Interviewer: The target is a MafI family immunity protein from Alteromonadales: MSTTEKWKLISEELLAAYKLLPSDIKESDFGYSKEDFLHYLSVNELRLAMEELDGVMENNISPGVLFWEHMINAANLMNRPEHATKYERFKIAT

The starting nanobody, numbered sequentially rather than by an antibody scheme, is: QVQLQESGGGLVQPGGSLRLSCAASGFTFSDYMMSWVRQAPGEGREWVSSIAPSGSKTWYADSVKGRFTIARDNVKNTLYLLMDSLKSDDTAVYYCAKVEISPSFVEIGYWGQGTQVTVSS

Predicted complex (target, then binder):
Amino acid sequence: MSTTEKWKLISEELLAAYKLLPSDIKESDFGYSKEDFLHYLSVNELRLAMEELDGVMENNISPGVLFWEHMINAANLMNRPEHATKYERFKIAT
Amino acid sequence: QVQLQESGGGLVQPGGSLRLSCAASGFTFSDYMMSWVRQAPGEGREWVSSIAPSGSKTWYADSVKGRFTIARDNVKNTLYLLMDSLKSDDTAVYYCAKVEISPSFVEIGYWGQGTQVTVSS
Repeated sequence: MSTTEKWKLISEELLAAYKLLPSDIKESDFGYSKEDFLHYLSVNELRLAMEELDGVMENNISPGVLFWEHMINAANLMNRPEHATKYERFKIAT
Repeated sequence: QVQLQESGGGLVQPGGSLRLSCAASGFTFSDYMMSWVRQAPGEGREWVSSIAPSGSKTWYADSVKGRFTIARDNVKNTLYLLMDSLKSDDTAVYYCAKVEISPSFVEIGYWGQGTQVTVSS
């Protein structure tokens, strides 16, 4: 799989997670936002996009198991096991 | 059909200023995040700045923070880049770009010819 194909798959997973967010998100204490997430995707900052998306949820009820499954898939595709482990815990706590 | 036309480039001394403009047509301009991207001779494209659809939020590459200002006029369908304190490293062709968002991707689309900015002593 080429690097470009891998980046597309990661973006697809992150967008799938993003679409599961509720329309009325409680504001993050640290300034995480949906707009920053989309910006990071547009400039291919995939790690920042992933971290932004999990940060958006900090003051919100879990969006559900499927959301965290997409986040885990993205983390694994990026070879980021610490992120994947964190998201597994969030999925289980859902 | 999406059309983006950049203008306002030119030759300027270090420390000088320029204002780039981008006329947009063929899409609902106010619905889209817009970006400036540049390409120096023999180099890949480098993202410079982006602005949210409403203009409410802006982002800058570290190399231009504090020197460049992105703005948009959603009535005139025009994107701007105000460049101050120009350096020789800013020499490039500057492109206006529309950010494409779909169910499966987000990417920067380039539809203009660009405008040349040359900073030389």

Designer: Every structure and binding change here is a computational prediction, not an experimental observation.

Interviewer: Does p.Ser56Asp with p.Val99Ile make this binder stickier to the target?

Designer: No, it is predicted to be less sticky. Beforehand, the binder's Ser56 in CDR2 grazes target Glu35, and its Val99 in CDR3 rests against target Ser42. Afterwards there is no reliable bound arrangement to inspect. An acid beside Glu35 may be repelled, or the larger isoleucine may crowd Ser42, but this pair cannot separate the two possibilities.

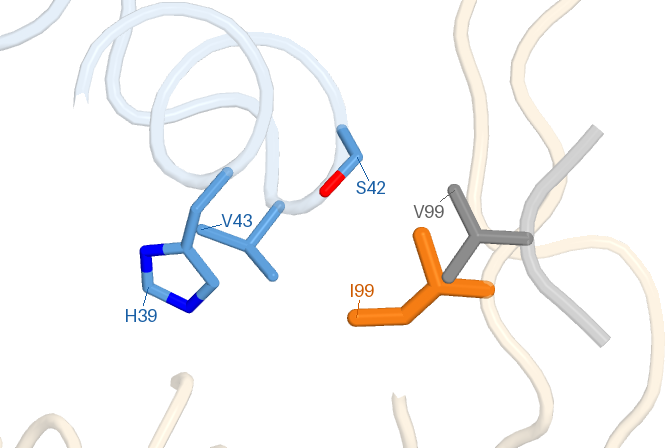
The p.Val99Ile change near target His39, Ser42 and Val43, with the old side chain gray, the new one orange and target residues blue. These views use one predicted model apiece and draw its polar contacts as dashes; a bond that most other predictions lack is treated as absent in the text.

Interviewer: Does p.Ser56Asp alone leave binding unchanged?

Designer: No, predicted binding goes down, and the binder's placement is again uncertain. So the aspartate is enough to do harm without any change at position 99. A small neutral side chain beside target Glu35 becomes a negative one, which makes repulsion a reasonable inference.

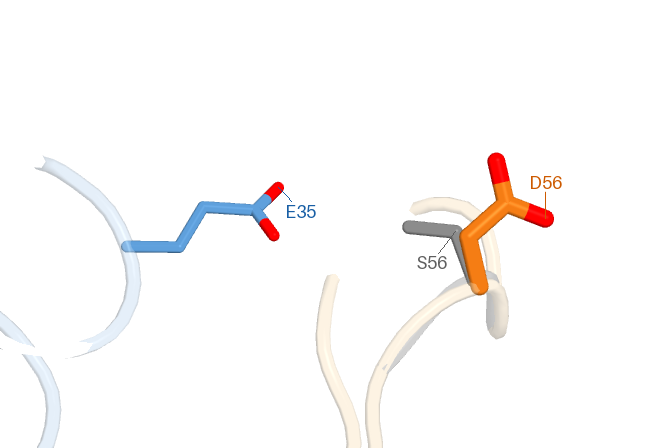
The p.Ser56Asp variant laid onto the earlier design's pose, beside target Glu35.

Interviewer: Relative to the running best, is the variant with p.Ser56Lys and p.Val99Thr a tighter or a looser binder?

Designer: Looser, by prediction, with no dependable model of the complex. Lysine could in principle complement target Glu35, while threonine replaces one of valine's methyl groups with a hydroxyl beside target Ser42. Either change could be responsible, and the starting design remains the running best.

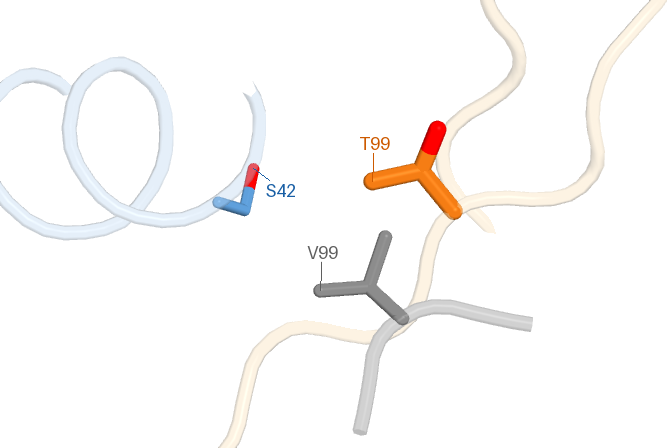
The p.Val99Thr change beside target Ser42.

Interviewer: I'm worried p.Ser104Ile might wreck binding. Should I be?

Designer: No, it is predicted to enhance it. In CDR3, Ser104 lightly brushes target Glu12, Leu15 and Lys19, and isoleucine brushes only the first two. A hydrophobic side chain may suit the neighbourhood of Leu15 better than a hydroxyl does, though such faint contacts hardly explain the gain. Ile104 is carried forward.

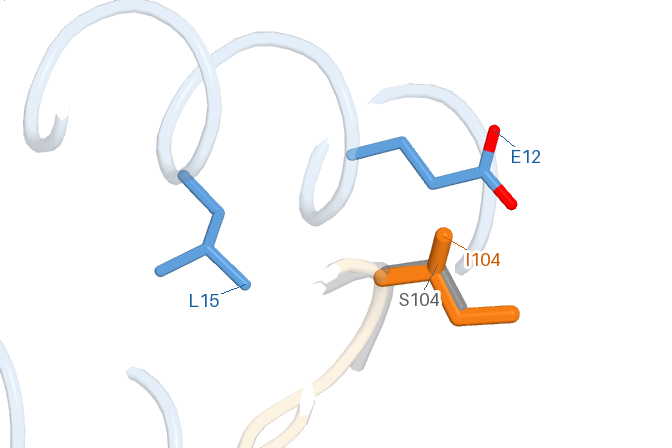
The p.Ser104Ile change near target Glu12 and Leu15.

Interviewer: What is your verdict on p.Trp59Asn: a help, a hindrance, or neither?

Designer: A large hindrance to predicted binding. Trp59 in CDR2 lies against target Glu35, Asp36 and His39, and hydrogen-bonds to Asp36. With asparagine, the binder has no convincing placement. Asparagine can also donate a hydrogen bond, but it probably lacks the reach and broad surface that let tryptophan cover this stretch of helix.

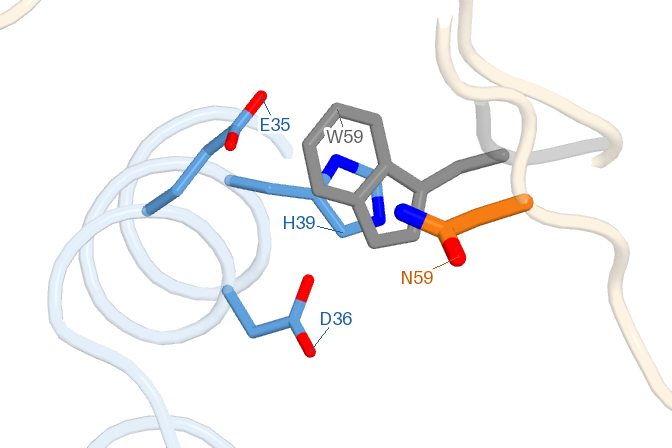
The p.Trp59Asn change with target Glu35, Asp36 and His39.

Interviewer: Does p.Ser50Ala make the binder stickier?

Designer: No, much less sticky in the prediction. Ser50 in CDR2 only skims target His39, yet removing its hydroxyl leaves the bound arrangement in doubt. That light contact doesn't account for so large a loss. The hydroxyl may help organise neighbouring binder side chains, but that is conjecture.

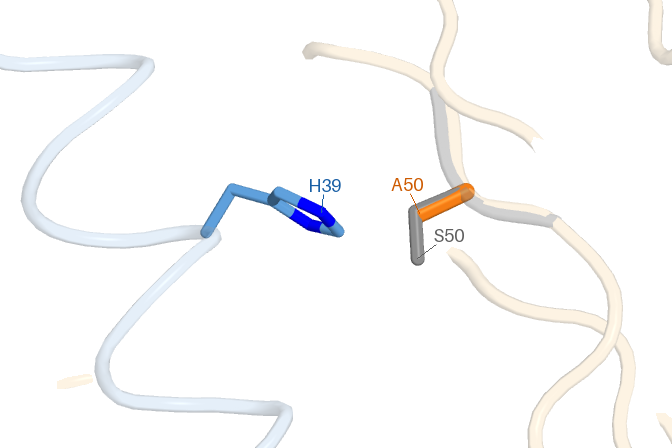
The p.Ser50Ala variant laid onto the earlier design's pose, near target His39.

Interviewer: Do p.Ser102Glu and p.Glu107Asn together leave binding unchanged?

Designer: No, computed binding goes down. In CDR3, Ser102 grazes target Leu15 and Lys19, while glutamate keeps only the Leu15 contact and forms no salt bridge with the lysine. Binder position 107 brushes target Ser42 before and after. The binder's Phe105 gains a contact with target Lys8, so an extra contact need not mean a better design. The loss can't be assigned to either change alone.

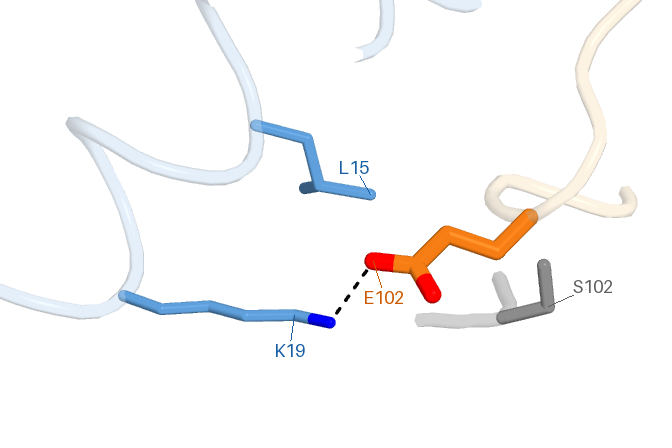
The p.Ser102Glu change near target Leu15 and Lys19.

Interviewer: Is the p.Ala52Asp variant tighter or looser than the running best?

Designer: Looser, as modelled. Ala52 in CDR2 sits just within reach of target Glu35, whereas aspartate holds no consistent contact with the target. As at binder position 56, the likely trouble is a negative charge brought close to an already acidic patch.

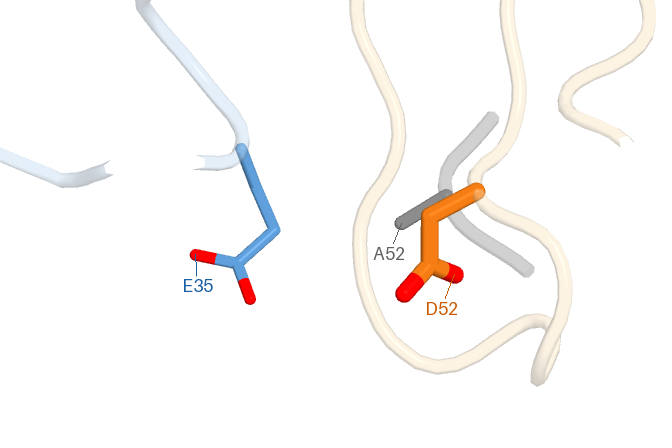
The p.Ala52Asp change beside target Glu35.

Interviewer: Should I worry that p.Ile101Thr might spoil binding?

Designer: Yes, binding is predicted to worsen. Ile101 in CDR3 makes a glancing contact with target Leu38, and the threonine variant can't be placed with confidence. A smaller, more polar side chain may be a poorer neighbour for that leucine, or may support the loop less well.

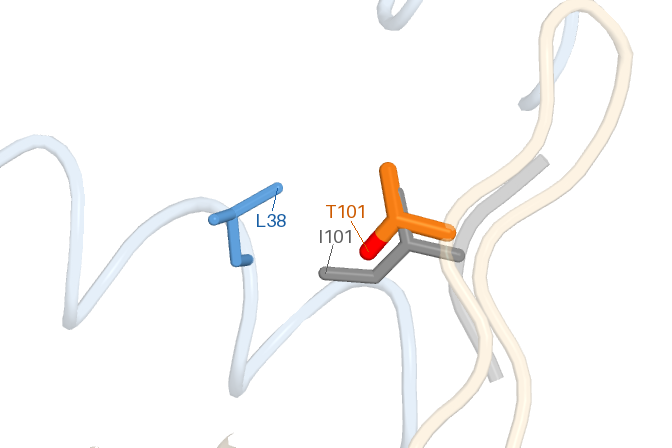
The p.Ile101Thr change beside target Leu38.

Interviewer: How do you judge p.Trp59Tyr: a help, a hindrance, or neither?

Designer: A predicted hindrance, though milder than asparagine at the same position. No trustworthy arrangement shows whether tyrosine keeps tryptophan's contacts with target Glu35, Asp36 and His39. The order of the three residues suggests that an aromatic ring recovers part of the benefit, while the larger indole, with its hydrogen bond to Asp36, fits best.

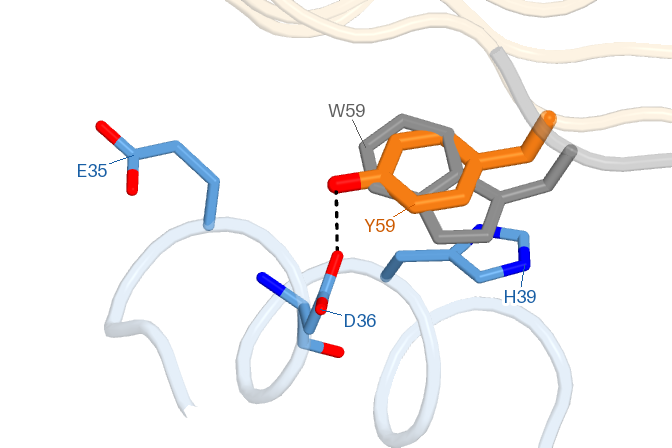
The p.Trp59Tyr change with target Glu35, Asp36 and His39.

Interviewer: Does combining p.Ile101Tyr with p.Ile108Asn make the binder stickier?

Designer: No, it is expected to be less sticky. Tyr101 presses against target Leu15 and Leu38, where isoleucine only grazes Leu38. Further along CDR3, Ile108 lightly touches target Ser42 and Val43, and asparagine has no lasting contact. The binder also shifts: its Pro103 meets target Lys8, and its Val106 comes away from target Leu15, Leu41 and Ser42. Losing that packing may outweigh what tyrosine adds, though either change could cause the shift.

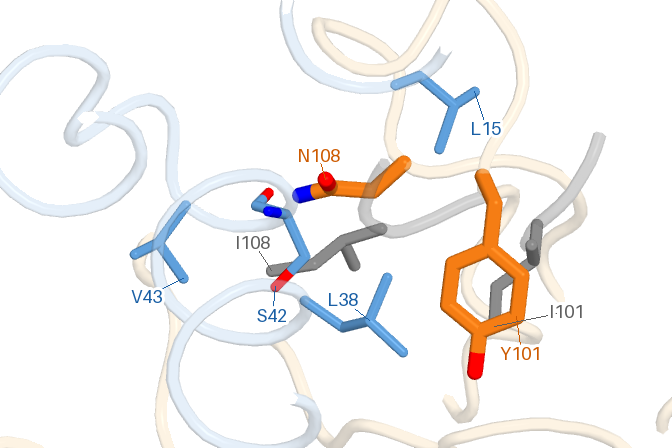
The p.Ile101Tyr and p.Ile108Asn changes with target Leu15, Leu38, Ser42 and Val43.

Interviewer: Does p.Glu107Leu leave binding unchanged?

Designer: No, predicted binding falls steeply. Glu107 in CDR3 has only a marginal contact with target Ser42, and with leucine no credible complex emerges. The contacts don't explain a loss this large. Glutamate might help maintain the loop's shape, which would also fit the decline in the earlier pair containing p.Glu107Asn.

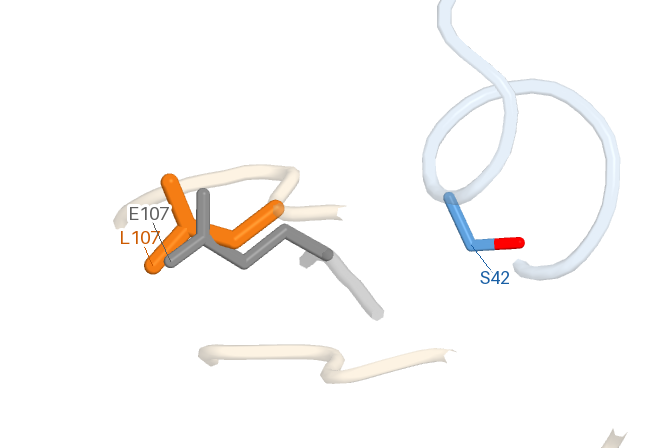
The p.Glu107Leu change near target Ser42.

Interviewer: Against the running best, is the variant with p.Val99Ile and p.Ile104Leu tighter or looser?

Designer: Far looser, according to the prediction. The binder's Val99 sits against target Ser42 and its Ile104 skims target Glu12 and Leu15, but the variant's placement is too uncertain to read new contacts. Both changes keep the side chains hydrophobic, so CDR3 may be sensitive to size and branching. Neither appears alone, so the blame stays unassigned.

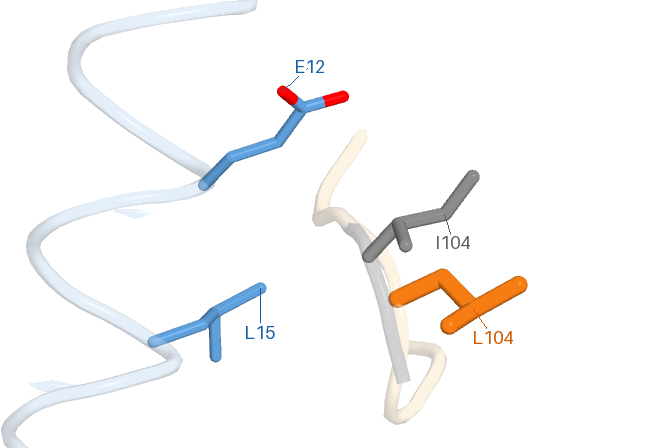
The p.Ile104Leu change near target Glu12 and Leu15.

Interviewer: I'm worried p.Ser56Asn might damage binding. Should I be?

Designer: No, it seems to leave predicted binding about the same. Asparagine gives up serine's faint contact with target Glu35, while the binder's Lys57 gains a hydrogen bond to target Ser33. Asparagine is close to aspartate in size but neutral, which supports charge as the reason aspartate fares worse here. The running best keeps Ser56.

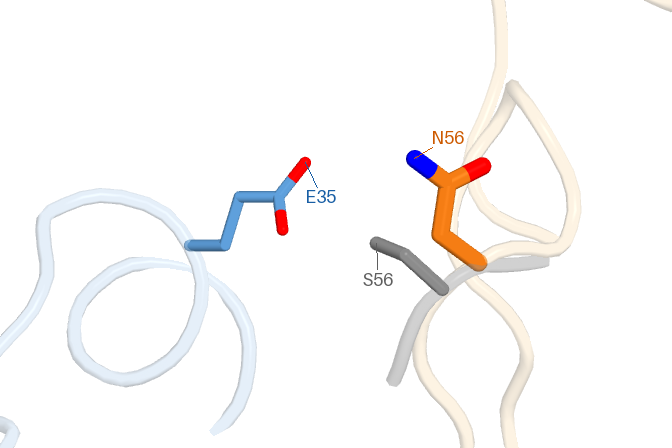
The p.Ser56Asn change beside target Glu35.

Interviewer: What's the verdict on p.Pro103Trp: a help, a hindrance, or neither?

Designer: A hindrance, in the model. The backbone of Pro103 in CDR3 hydrogen-bonds to target Lys19, and the tryptophan variant has no well-supported bound position. Tryptophan has a backbone carbonyl too, so proline's value may lie in holding the loop in a shape that presents that group. The added bulk could also be hard to accommodate.

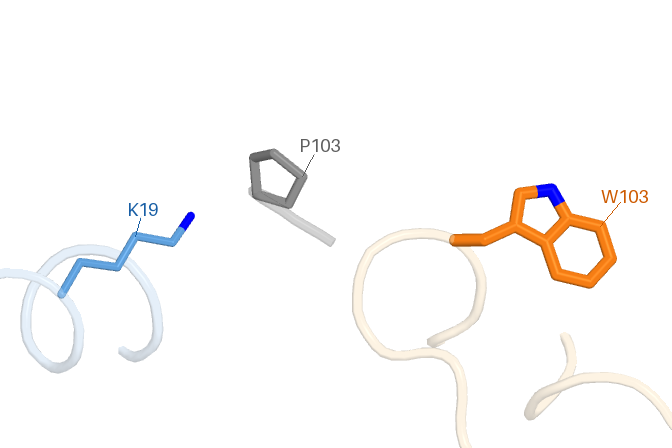
The p.Pro103Trp variant laid onto the earlier design's pose, near target Lys19.

Interviewer: Does p.Tyr32Val make the binder stickier?

Designer: Yes, it is predicted to be stickier. Neither tyrosine nor valine at this CDR1 position touches the target consistently, so the effect is presumably indirect. The binder's Lys57 gains a hydrogen bond to target Ser33, but that also appears with p.Ser56Asn without a benefit, so the contacts leave the gain unexplained. Val32 joins Ile104 in the running best.

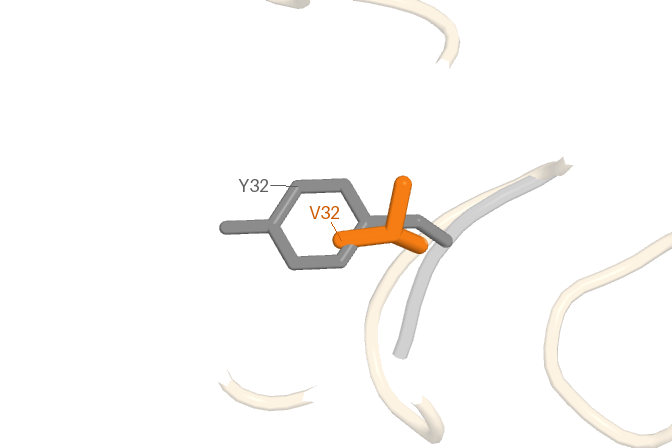
The p.Tyr32Val change, with no target residue close enough to be drawn.

Interviewer: Does p.Val106Asn leave binding as it is?

Designer: No, modelled binding drops sharply. Val106 in CDR3 nestles against target Leu15, Leu41 and Ser42, and with asparagine the complex can't be modelled reliably. The two leucines offer a hydrophobic surface, where an amide would probably lose its surrounding water without finding enough hydrogen-bond partners in return.

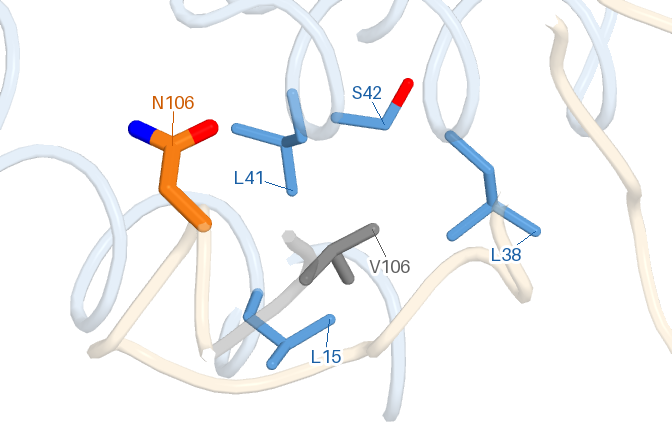
The p.Val106Asn variant laid onto the earlier design's pose, with target Leu15, Leu38, Leu41 and Ser42.

Interviewer: Relative to the running best, is the variant with p.Met33Phe and p.Ala52Ser tighter or looser?

Designer: Much tighter, by prediction. In CDR1, Met33 leans on target His39, whereas phenylalanine lies against target Glu35 and Leu38. Binder position 52 grazes Glu35 as either alanine or serine, and the binder's Val99 loses its packing against target Ser42. The rigid ring plausibly suits Leu38 and the carbon stem of Glu35, while serine adds polarity without aspartate's charge. The changes arrive together, so neither earns the credit alone, and both are carried forward.

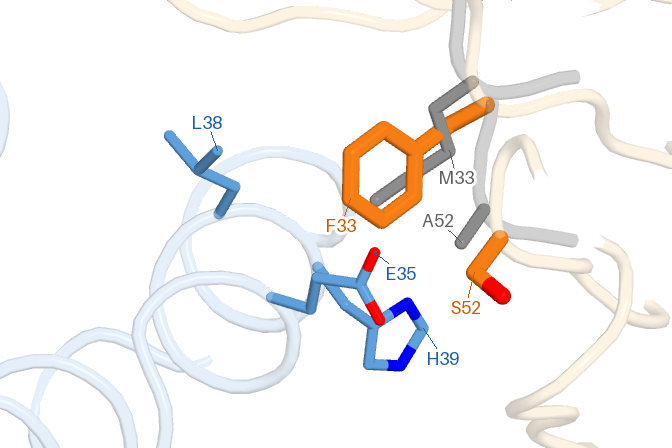
The p.Met33Phe and p.Ala52Ser changes with target Glu35, Leu38 and His39.

Interviewer: Should I worry that p.Val106Gly might wreck binding?

Designer: Yes, binding is predicted to worsen greatly. Glycine removes the side chain that meets target Leu15, Leu41 and Ser42, and no dependable bound arrangement remains. It may also make the loop more flexible. Since asparagine is similarly damaging, the simplest inference is that this spot needs hydrophobic filling.

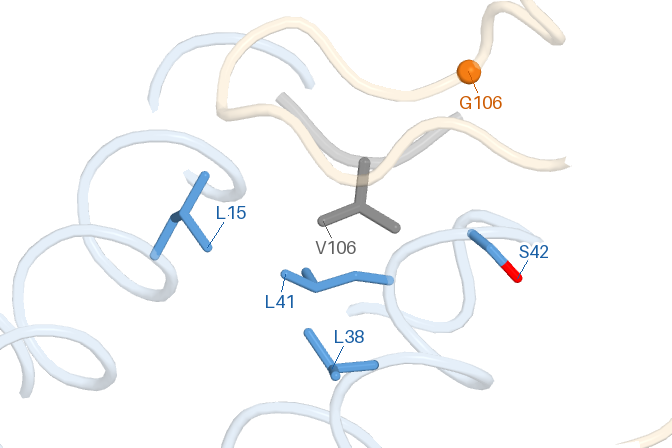
The p.Val106Gly variant laid onto the earlier design's pose, with target Leu15, Leu38, Leu41 and Ser42.

Interviewer: Which design is best overall?

Designer: The one carrying p.Tyr32Val, p.Met33Phe, p.Ala52Ser and p.Ser104Ile. It is predicted to bind far better than the starting nanobody, and its interface is modelled with confidence. Its sequence is: QVQLQESGGGLVQPGGSLRLSCAASGFTFSDVFMSWVRQAPGEGREWVSSISPSGSKTWYADSVKGRFTIARDNVKNTLYLLMDSLKSDDTAVYYCAKVEISPIFVEIGYWGQGTQVTVSS

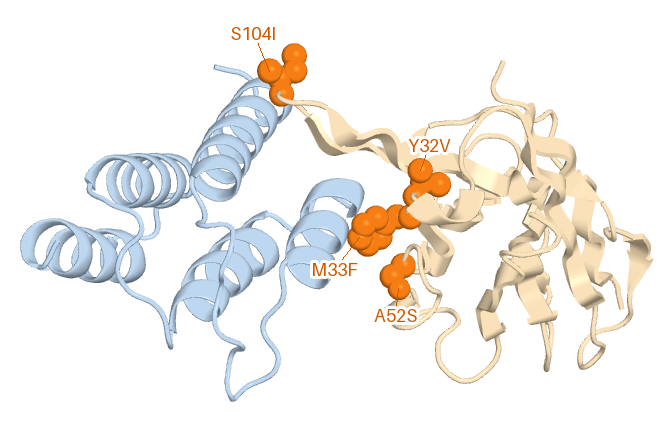
The whole final complex, with the target pale blue, the binder pale orange and the side chains that differ from the start as orange spheres.

Interviewer: So what does this target want from a binder?

Designer: The predictions favor aromatic side chains along the target's helical surface from Glu35 to Val43. The binder's Trp59 covers Glu35, Asp36 and His39, its Phe33 meets Glu35 and Leu38, and its framework Trp47 rests on His39 and Val43. Target Asp36 also takes a hydrogen bond from Trp59 and forms a salt bridge with the binder's positive Lys57.

In CDR3, they favor a compact hydrophobic residue, Val106, against target Leu15, Leu41 and Ser42, with Ile108 also against Ser42 and the backbone of Pro103 bonded to target Lys19. Elsewhere in the binder they prefer Val32 and Ile104, pair Phe33 with Ser52, and retain Ser50, Ile101 and Glu107 despite their faint contacts.

They argue against aspartate at binder positions 52 and 56 near target Glu35, smaller replacements for Trp59, a polar or missing side chain at 106, and tryptophan in place of Pro103.